# Side-chain choices in an antibody against FlbD

The target is a flagellar FlbD family protein from Bacilli.

Target sequence: MIELTKLNGETFTLHAVWIEHIQAFPDTTITLTSGKKFVVLEKPEEVKARVMTFYQTASPYSTCLHPQKEESK

Starting antibody Fv, numbered sequentially along each chain: VH: QVQLVQSGAEVKKPGASVKVSCKASGYSFLSYLMHWVRQAPGQGLEWMGYIIVYIGRAKYAQNFQDRVTMTRDTSISTAYMELSRLRSDDTAVYYCARDLEENDHDGLAYWGQGTTVTVSS VL: DIVMSQSPSSLSASVGDRVTITCKSSQSLTHSLPGVNDLAWYQQKPGKSPKLLIYWADRLESGVPDRFSGSGSGTDFTLTISSLQPEDFATYYCQQDNSWFTFGQGTKLEIK

The predicted pose of the binder on its target:
Amino acid sequence: MIELTKLNGETFTLHAVWIEHIQAFPDTTITLTSGKKFVVLEKPEEVKARVMTFYQTASPYSTCLHPQKEESK
Amino acid sequence: QVQLVQSGAEVKKPGASVKVSCKASGYSFLSYLMHWVRQAPGQGLEWMGYIIVYIGRAKYAQNFQDRVTMTRDTSISTAYMELSRLRSDDTAVYYCARDLEENDHDGLAYWGQGTTVTVSS
Amino acid sequence: DIVMSQSPSSLSASVGDRVTITCKSSQSLTHSLPGVNDLAWYQQKPGKSPKLLIYWADRLESGVPDRFSGSGSGTDFTLTISSLQPEDFATYYCQQDNSWFTFGQGTKLEIK
Repeated sequence: MIELTKLNGETFTLHAVWIEHIQAFPDTTITLTSGKKFVVLEKPEEVKARVMTFYQTASPYSTCLHPQKEESK
Repeated sequence: QVQLVQSGAEVKKPGASVKVSCKASGYSFLSYLMHWVRQAPGQGLEWMGYIIVYIGRAKYAQNFQDRVTMTRDTSISTAYMELSRLRSDDTAVYYCARDLEENDHDGLAYWGQGTTVTVSS
Repeated sequence: DIVMSQSPSSLSASVGDRVTITCKSSQSLTHSLPGVNDLAWYQQKPGKSPKLLIYWADRLESGVPDRFSGSGSGTDFTLTISSLQPEDFATYYCQQDNSWFTFGQGTKLEIK
């Protein structure tokens, strides 16, 4: 799950695997696999980064990603 | 019920500015984009831009980028469009419009009544 | 920028006729997985604000008579009025929202 922000400033969570496209049209528009478009306040780079972090956290290789600290400590 | 009520007709000289208002009611003003569209006499519809009402961030069509400013006052549920350095070909009816659904741009379901702006010497 | 082209620019028809208006985009408006198309149709009568008829190319807006229908995908789209009524005299616009927002130039429908 990743956290995103609606046009009214309310946060919501979205399962990253449901995201088909992330584009700026002109503001960040997330197209879900259902066809629904979701305009969010985050920049495309921020959404992509959160999706990447989600997949890294869900990886069996990782034991200390968000909210856990990196193992290098 | 959703209503968008615009300010009255304006007559301006070339080089002046105009600021059109659009008062929204019947819905959560903060939850939607507000679009501005104009129509010159005998011409088609031309999208000018939109504003994200909650944060005040606007995006403009390229040919208006240097002359248009879109703002809002959330305390009175009112959006504004200001067009500067007016020319005679800016003579048009200016509309505000809202999307069908919040957080989406499916289509412009609600329109203001239009504001006629006439630019003449 | 996505350019929208409508045809014809104008047409005349009689009450009861079937009318077809086309809209062509310079780029595909189709979403890959659900087959949704980012195209809307509007009706505008003289002196009035535009009225949304159809969204996602083929979804009828609430309160719009079912004689109106939309079809097409990709770059080619059609608005059909199955049996023209006197109140259907208007100008019709297509509009894309796949990338930014662009209207077609309009099709004026005149009643003979």

All structures and effects on binding here are computed estimates, untested by experiment.

## Heavy-chain CDR-H2

What does heavy-chain Y50F + I55A do to the starting design?

Result: The variant ranks lower, so the start remains the current lead. Heavy-chain Y50 rests against target P26 and D27 and hydrogen-bonds to D27, while heavy-chain I55 touches target L41. Removing the hydroxyl and shortening the isoleucine could each hurt, but the variant cannot be placed reliably on the target, leaving its contacts unknown.

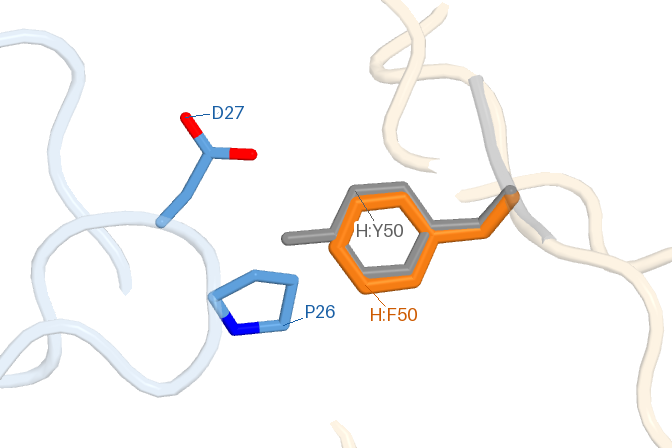
Heavy-chain Y50F is overlaid on the earlier pose near target P26 and D27, with the old side chain gray, the new orange and target residues blue. Dashes in these pictures mark polar contacts in a single prediction; only those that persist from model to model count as bonds in the text.

## Light-chain CDR-L1

How does light-chain P34S fare?

Result: The modelled interface improves, and this becomes the current lead. Proline has no stable target contact, and serine only grazes target E20, T33, S34 and G35. Nearby, the backbones of light-chain S32 and L33 gain hydrogen bonds to target E20, and light-chain V36 meets target G35, although light-chain H31 leaves target K37. Removing the rigid proline may let the loop settle closer.

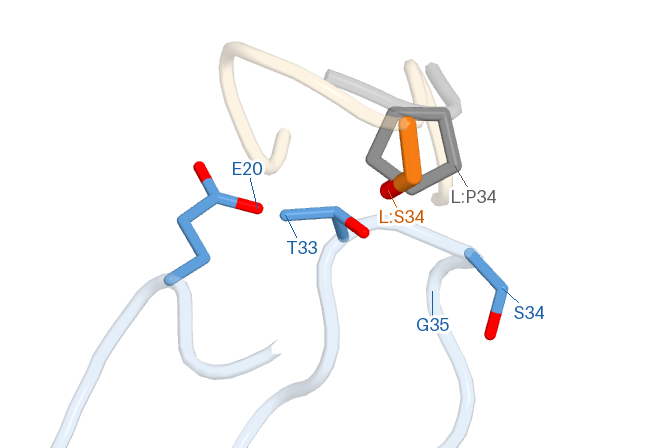
Light-chain P34S is shown beside target E20, T33, S34 and G35.

What happens with light-chain D38N?

Result: It comes out behind in the prediction and is dropped. A salt bridge to target K37 becomes a hydrogen bond, and light-chain S32 and V36 lose their new contacts. Heavy-chain D104 pairs with that lysine instead, apparently without making up the loss.

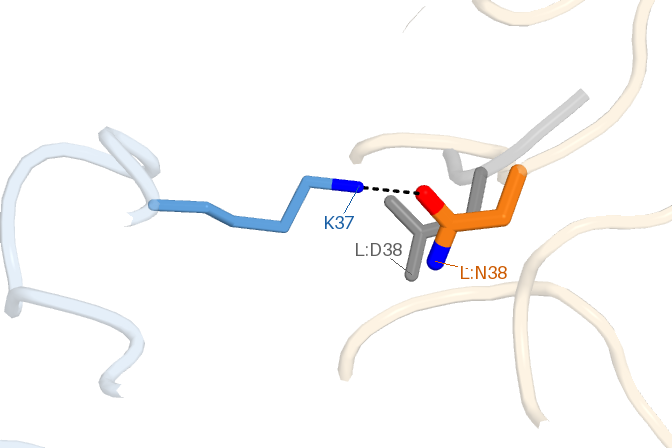
Light-chain D38N appears with target K37.

## CDR-H3 and CDR-L3 around target K37

Does heavy-chain D106E change the ranking?

Result: It is predicted to be neutral, and the current lead stands. Aspartate forms a salt bridge with target K37, whereas the longer glutamate only brushes target K36. Heavy-chain H105 also loses its hydrogen bond to target T29, so neither interaction looks essential.

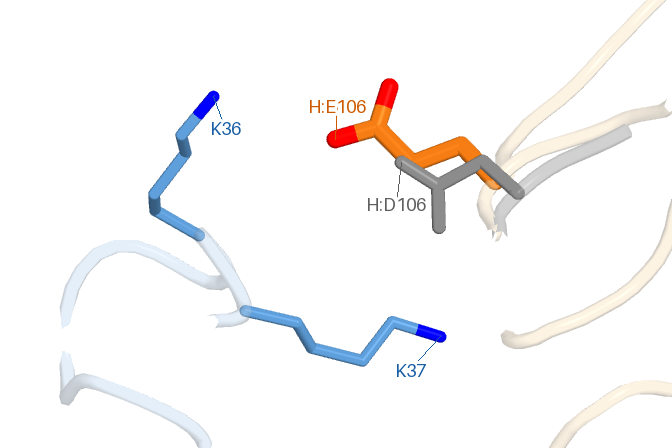
Heavy-chain D106E is drawn with target K36 and K37.

What about heavy-chain H105I + light-chain D97N?

Result: The pair ranks higher and is carried forward. Isoleucine gives up histidine's hydrogen bond to target T29 but lies against target V39 as well as K37, a plausible fit for a nonpolar side chain. Light-chain N97 exchanges a salt bridge with target K37 for side-chain and backbone hydrogen bonds. Neither replacement can be credited alone.

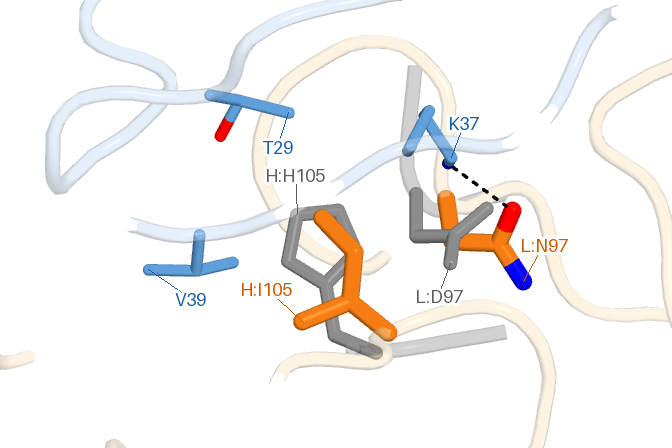
Heavy-chain H105I + light-chain D97N is shown with target T29, K37 and V39.

Where does heavy-chain D106L + L108F land?

Result: It ranks about level with the current lead and is not kept. Leucine forfeits the salt bridge to target K37, and heavy-chain position 108 has no lasting target contact before or after. Again, the bridge from heavy-chain D106 seems dispensable.

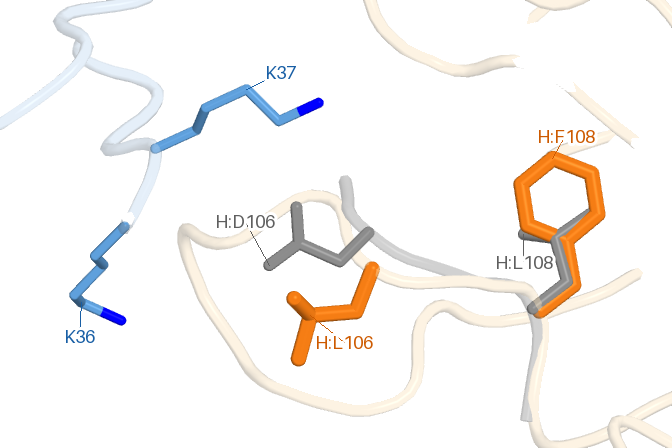
Heavy-chain D106L + L108F appears with target K36 and K37.

## Around target L7, N8 and V39

What follows from heavy-chain I52Y + light-chain S99W?

Result: The modelled interface deteriorates sharply, and both are discarded. Tyrosine retains isoleucine's contacts with target L7, D27 and L41 and reaches V39 and the V40 backbone. Tryptophan, like serine, touches target F25. However, heavy-chain Y50 and K59 lose polar bonds to target D27, and light-chain W100 loses its backbone bond to target F25. Either larger ring may displace its neighbours.

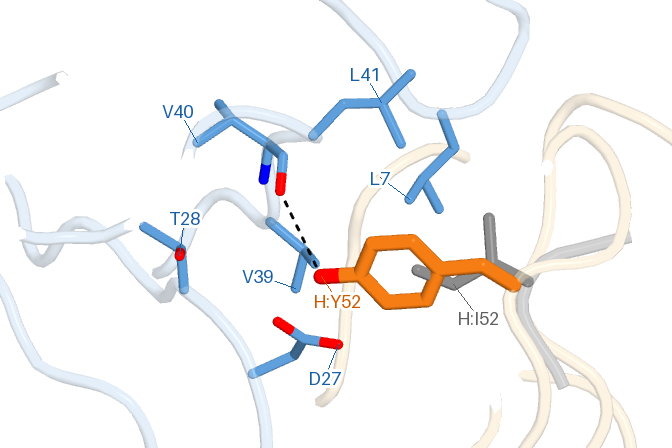
Heavy-chain I52Y is shown among target L7, D27, T28, V39, V40 and L41.

How does heavy-chain L30F + light-chain N97S compare?

Result: The prediction is essentially unchanged, and the current lead stays. Where leucine only skims target L7 and N8, heavy-chain F30 nestles against N8 and makes a backbone hydrogen bond. Light-chain S97 preserves the hydrogen bonds to target K37. Heavy-chain K59 loses its salt bridge to target D27, perhaps offsetting any gain.

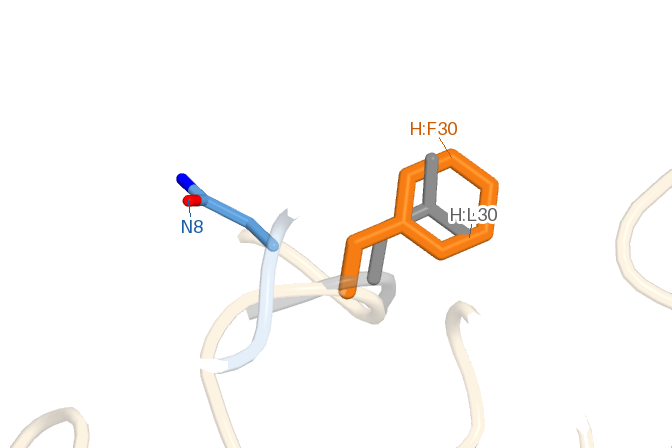
Heavy-chain L30F is drawn beside target N8.

What is the effect of heavy-chain I52N + I105F?

Result: The variant ranks far lower and is set aside. Asparagine trades isoleucine's packing against target L7, D27 and L41 for a hydrogen bond to the L7 backbone. Phenylalanine still touches target V39, but meets K37 through a backbone hydrogen bond instead of packing. Heavy-chain R57 and N103 also lose bonds to the target backbone. Lost nonpolar contact and added bulk could both contribute.

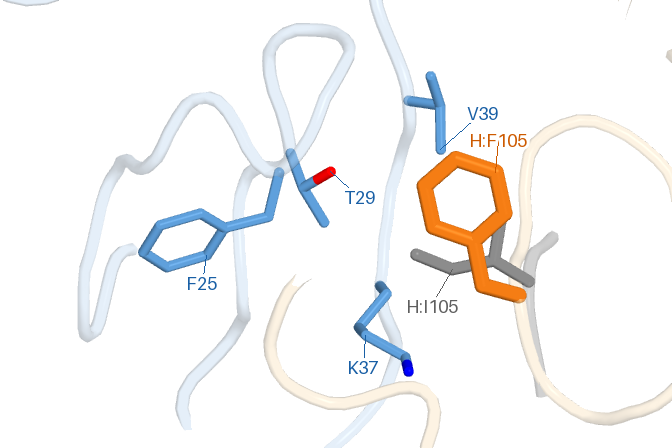
Heavy-chain I105F appears with target F25, T29, K37 and V39.

## Along the target strand from K36 to V39

What does heavy-chain D104E do?

Result: It is predicted to be beneficial and joins the current lead. Glutamate keeps the salt bridge to target K36 and also lies against that residue. Heavy-chain I105 and N103 gain hydrogen bonds to the backbones of target K37 and L7, respectively, while heavy-chain D106 loses its salt bridge. The extra methylene may let the loop seat more comfortably.

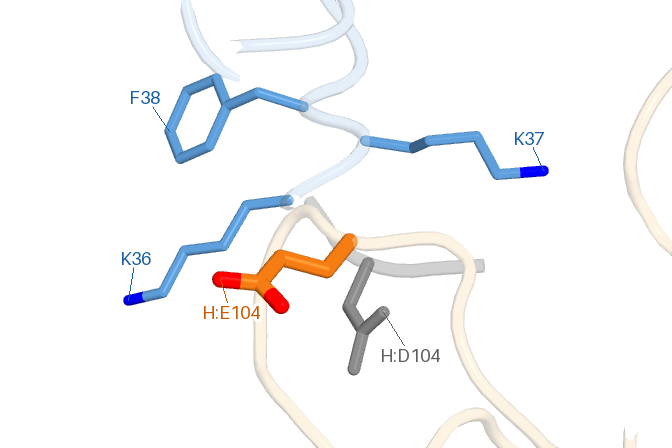
Heavy-chain D104E is shown with target K36, K37 and F38.

How does the interface respond to light-chain D38L?

Result: The variant falls far behind in the prediction, so aspartate stays. Leucine still touches target K37 but cannot pair with its charge, and light-chain S32 loses its backbone bond to target E20. Together with light-chain D38N, this suggests that the negative charge matters here.

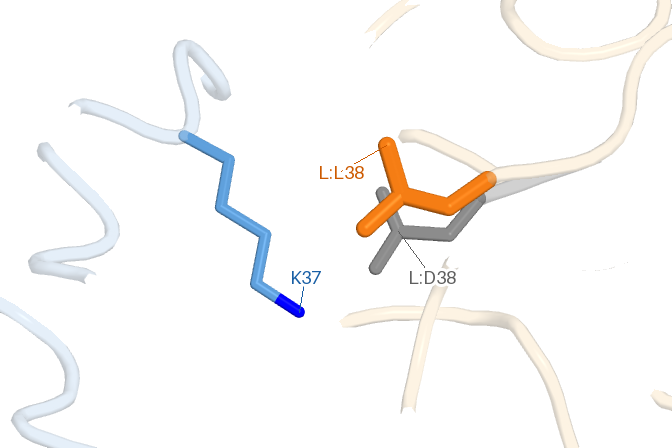
Light-chain D38L is drawn next to target K37.

And heavy-chain L33E + E104W?

Result: The pair is predicted to be strongly deleterious and is not adopted. Heavy-chain L33 sits against target L7, which glutamate hardly reaches. Tryptophan spreads across target L32, K36, K37 and F38 but sacrifices the K36 salt bridge, and heavy-chain R57 ends up near the like-charged target K43. Putting charge beside a nonpolar residue may be costly, though the replacements' effects cannot be separated.

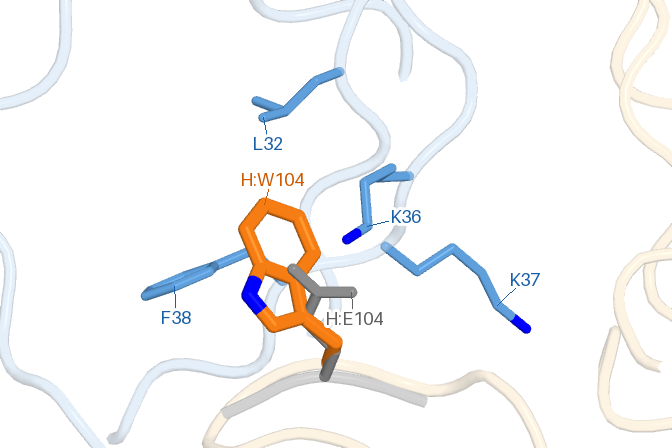
Heavy-chain E104W appears among target L32, K36, K37 and F38.

What does heavy-chain I105F do by itself?

Result: It ranks much lower, and isoleucine is retained. The ring keeps contact with target V39, but both the packing and the backbone hydrogen bond with target K37 disappear. Heavy-chain N103 also loses its bond to target L7. Since both side chains are nonpolar, shape is the likely problem, and it may have contributed to the result for heavy-chain I52N + I105F.

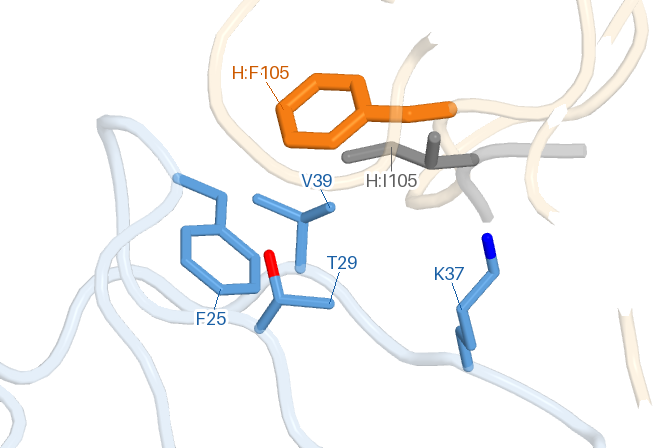
Heavy-chain I105F is shown with target F25, T29, K37 and V39.

## Charge pairs at target D27 and K36

How does heavy-chain R57F rank?

Result: The modelled interface deteriorates, so arginine remains. It forms a salt bridge with target D27 and a hydrogen bond to the target L41 backbone. Phenylalanine's ring can supply neither and finds no consistent contact.

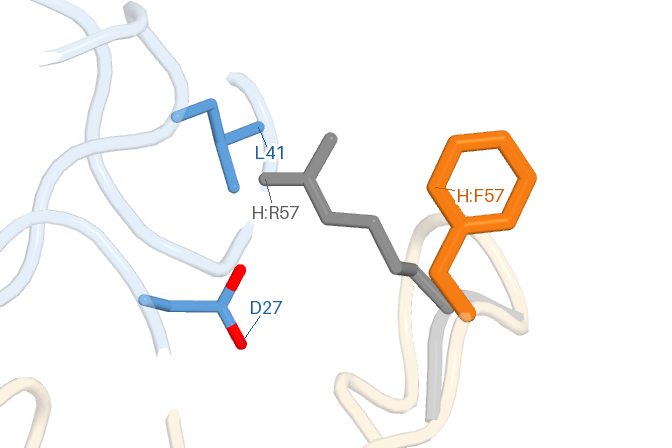
Heavy-chain R57F is drawn with target D27 and L41.

What comes of heavy-chain E104Q?

Result: It is predicted to be neutral, and glutamate stays. Glutamine loses the salt bridge but still rests against target K36. Because the shorter aspartate ranks below glutamate, reach appears to matter more than charge here.

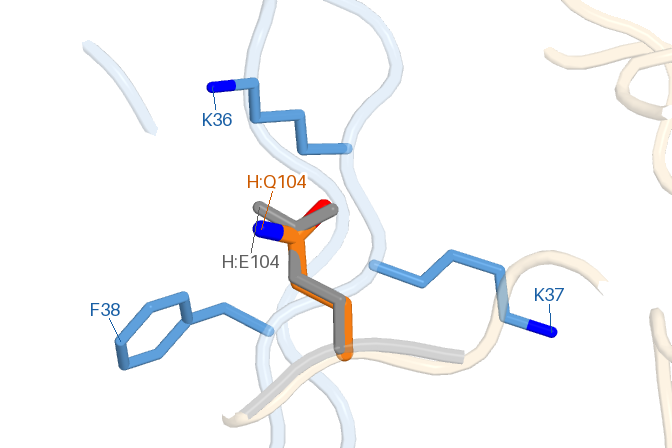
Heavy-chain E104Q appears beside target K36, K37 and F38.

## What FlbD wants from a binder

The best design combines heavy-chain D104E + H105I with light-chain P34S + D97N. It ranks far higher than the start, and its interface is predicted with moderate confidence.

Final sequence: VH: QVQLVQSGAEVKKPGASVKVSCKASGYSFLSYLMHWVRQAPGQGLEWMGYIIVYIGRAKYAQNFQDRVTMTRDTSISTAYMELSRLRSDDTAVYYCARDLEENEIDGLAYWGQGTTVTVSS VL: DIVMSQSPSSLSASVGDRVTITCKSSQSLTHSLSGVNDLAWYQQKPGKSPKLLIYWADRLESGVPDRFSGSGSGTDFTLTISSLQPEDFATYYCQQNNSWFTFGQGTKLEIK

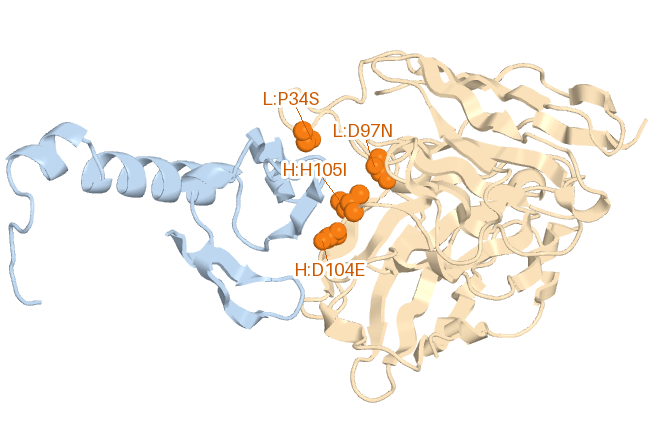
The final complex shows the target in pale blue and the binder in pale orange, with side chains that differ from the start as orange spheres.

Along the target strand from K36 to V39, the predictions favor an acid at light-chain 38, glutamate or glutamine at heavy-chain 104, and isoleucine over phenylalanine at heavy-chain 105. Heavy-chain N103 bonds to the target backbone. Asparagine or serine appears to serve at light-chain 97, while heavy-chain 106 tolerates change. At light-chain 34, serine is preferred to proline, probably because it helps neighbouring residues reach target E20 and G35.

Elsewhere, the favored models cover target L7 and L41 with aliphatic heavy-chain L33, I52 and I55, and surround target D27 with the hydroxyl of heavy-chain Y50 and the positive charges of heavy-chain R57 and K59. Light-chain W100 lies against target F25 and P26. Of these binder residues, only R57 is tested alone.

The predictions argue against removing the charge of light-chain D38 or putting phenylalanine at heavy-chain 57 or 105. Paired replacements add less certain warnings about charge at heavy-chain 33 and bulky or polar side chains at heavy-chain 52. A larger side chain can touch more of this target and still belong to a lower-ranked design when existing hydrogen bonds and salt bridges are lost.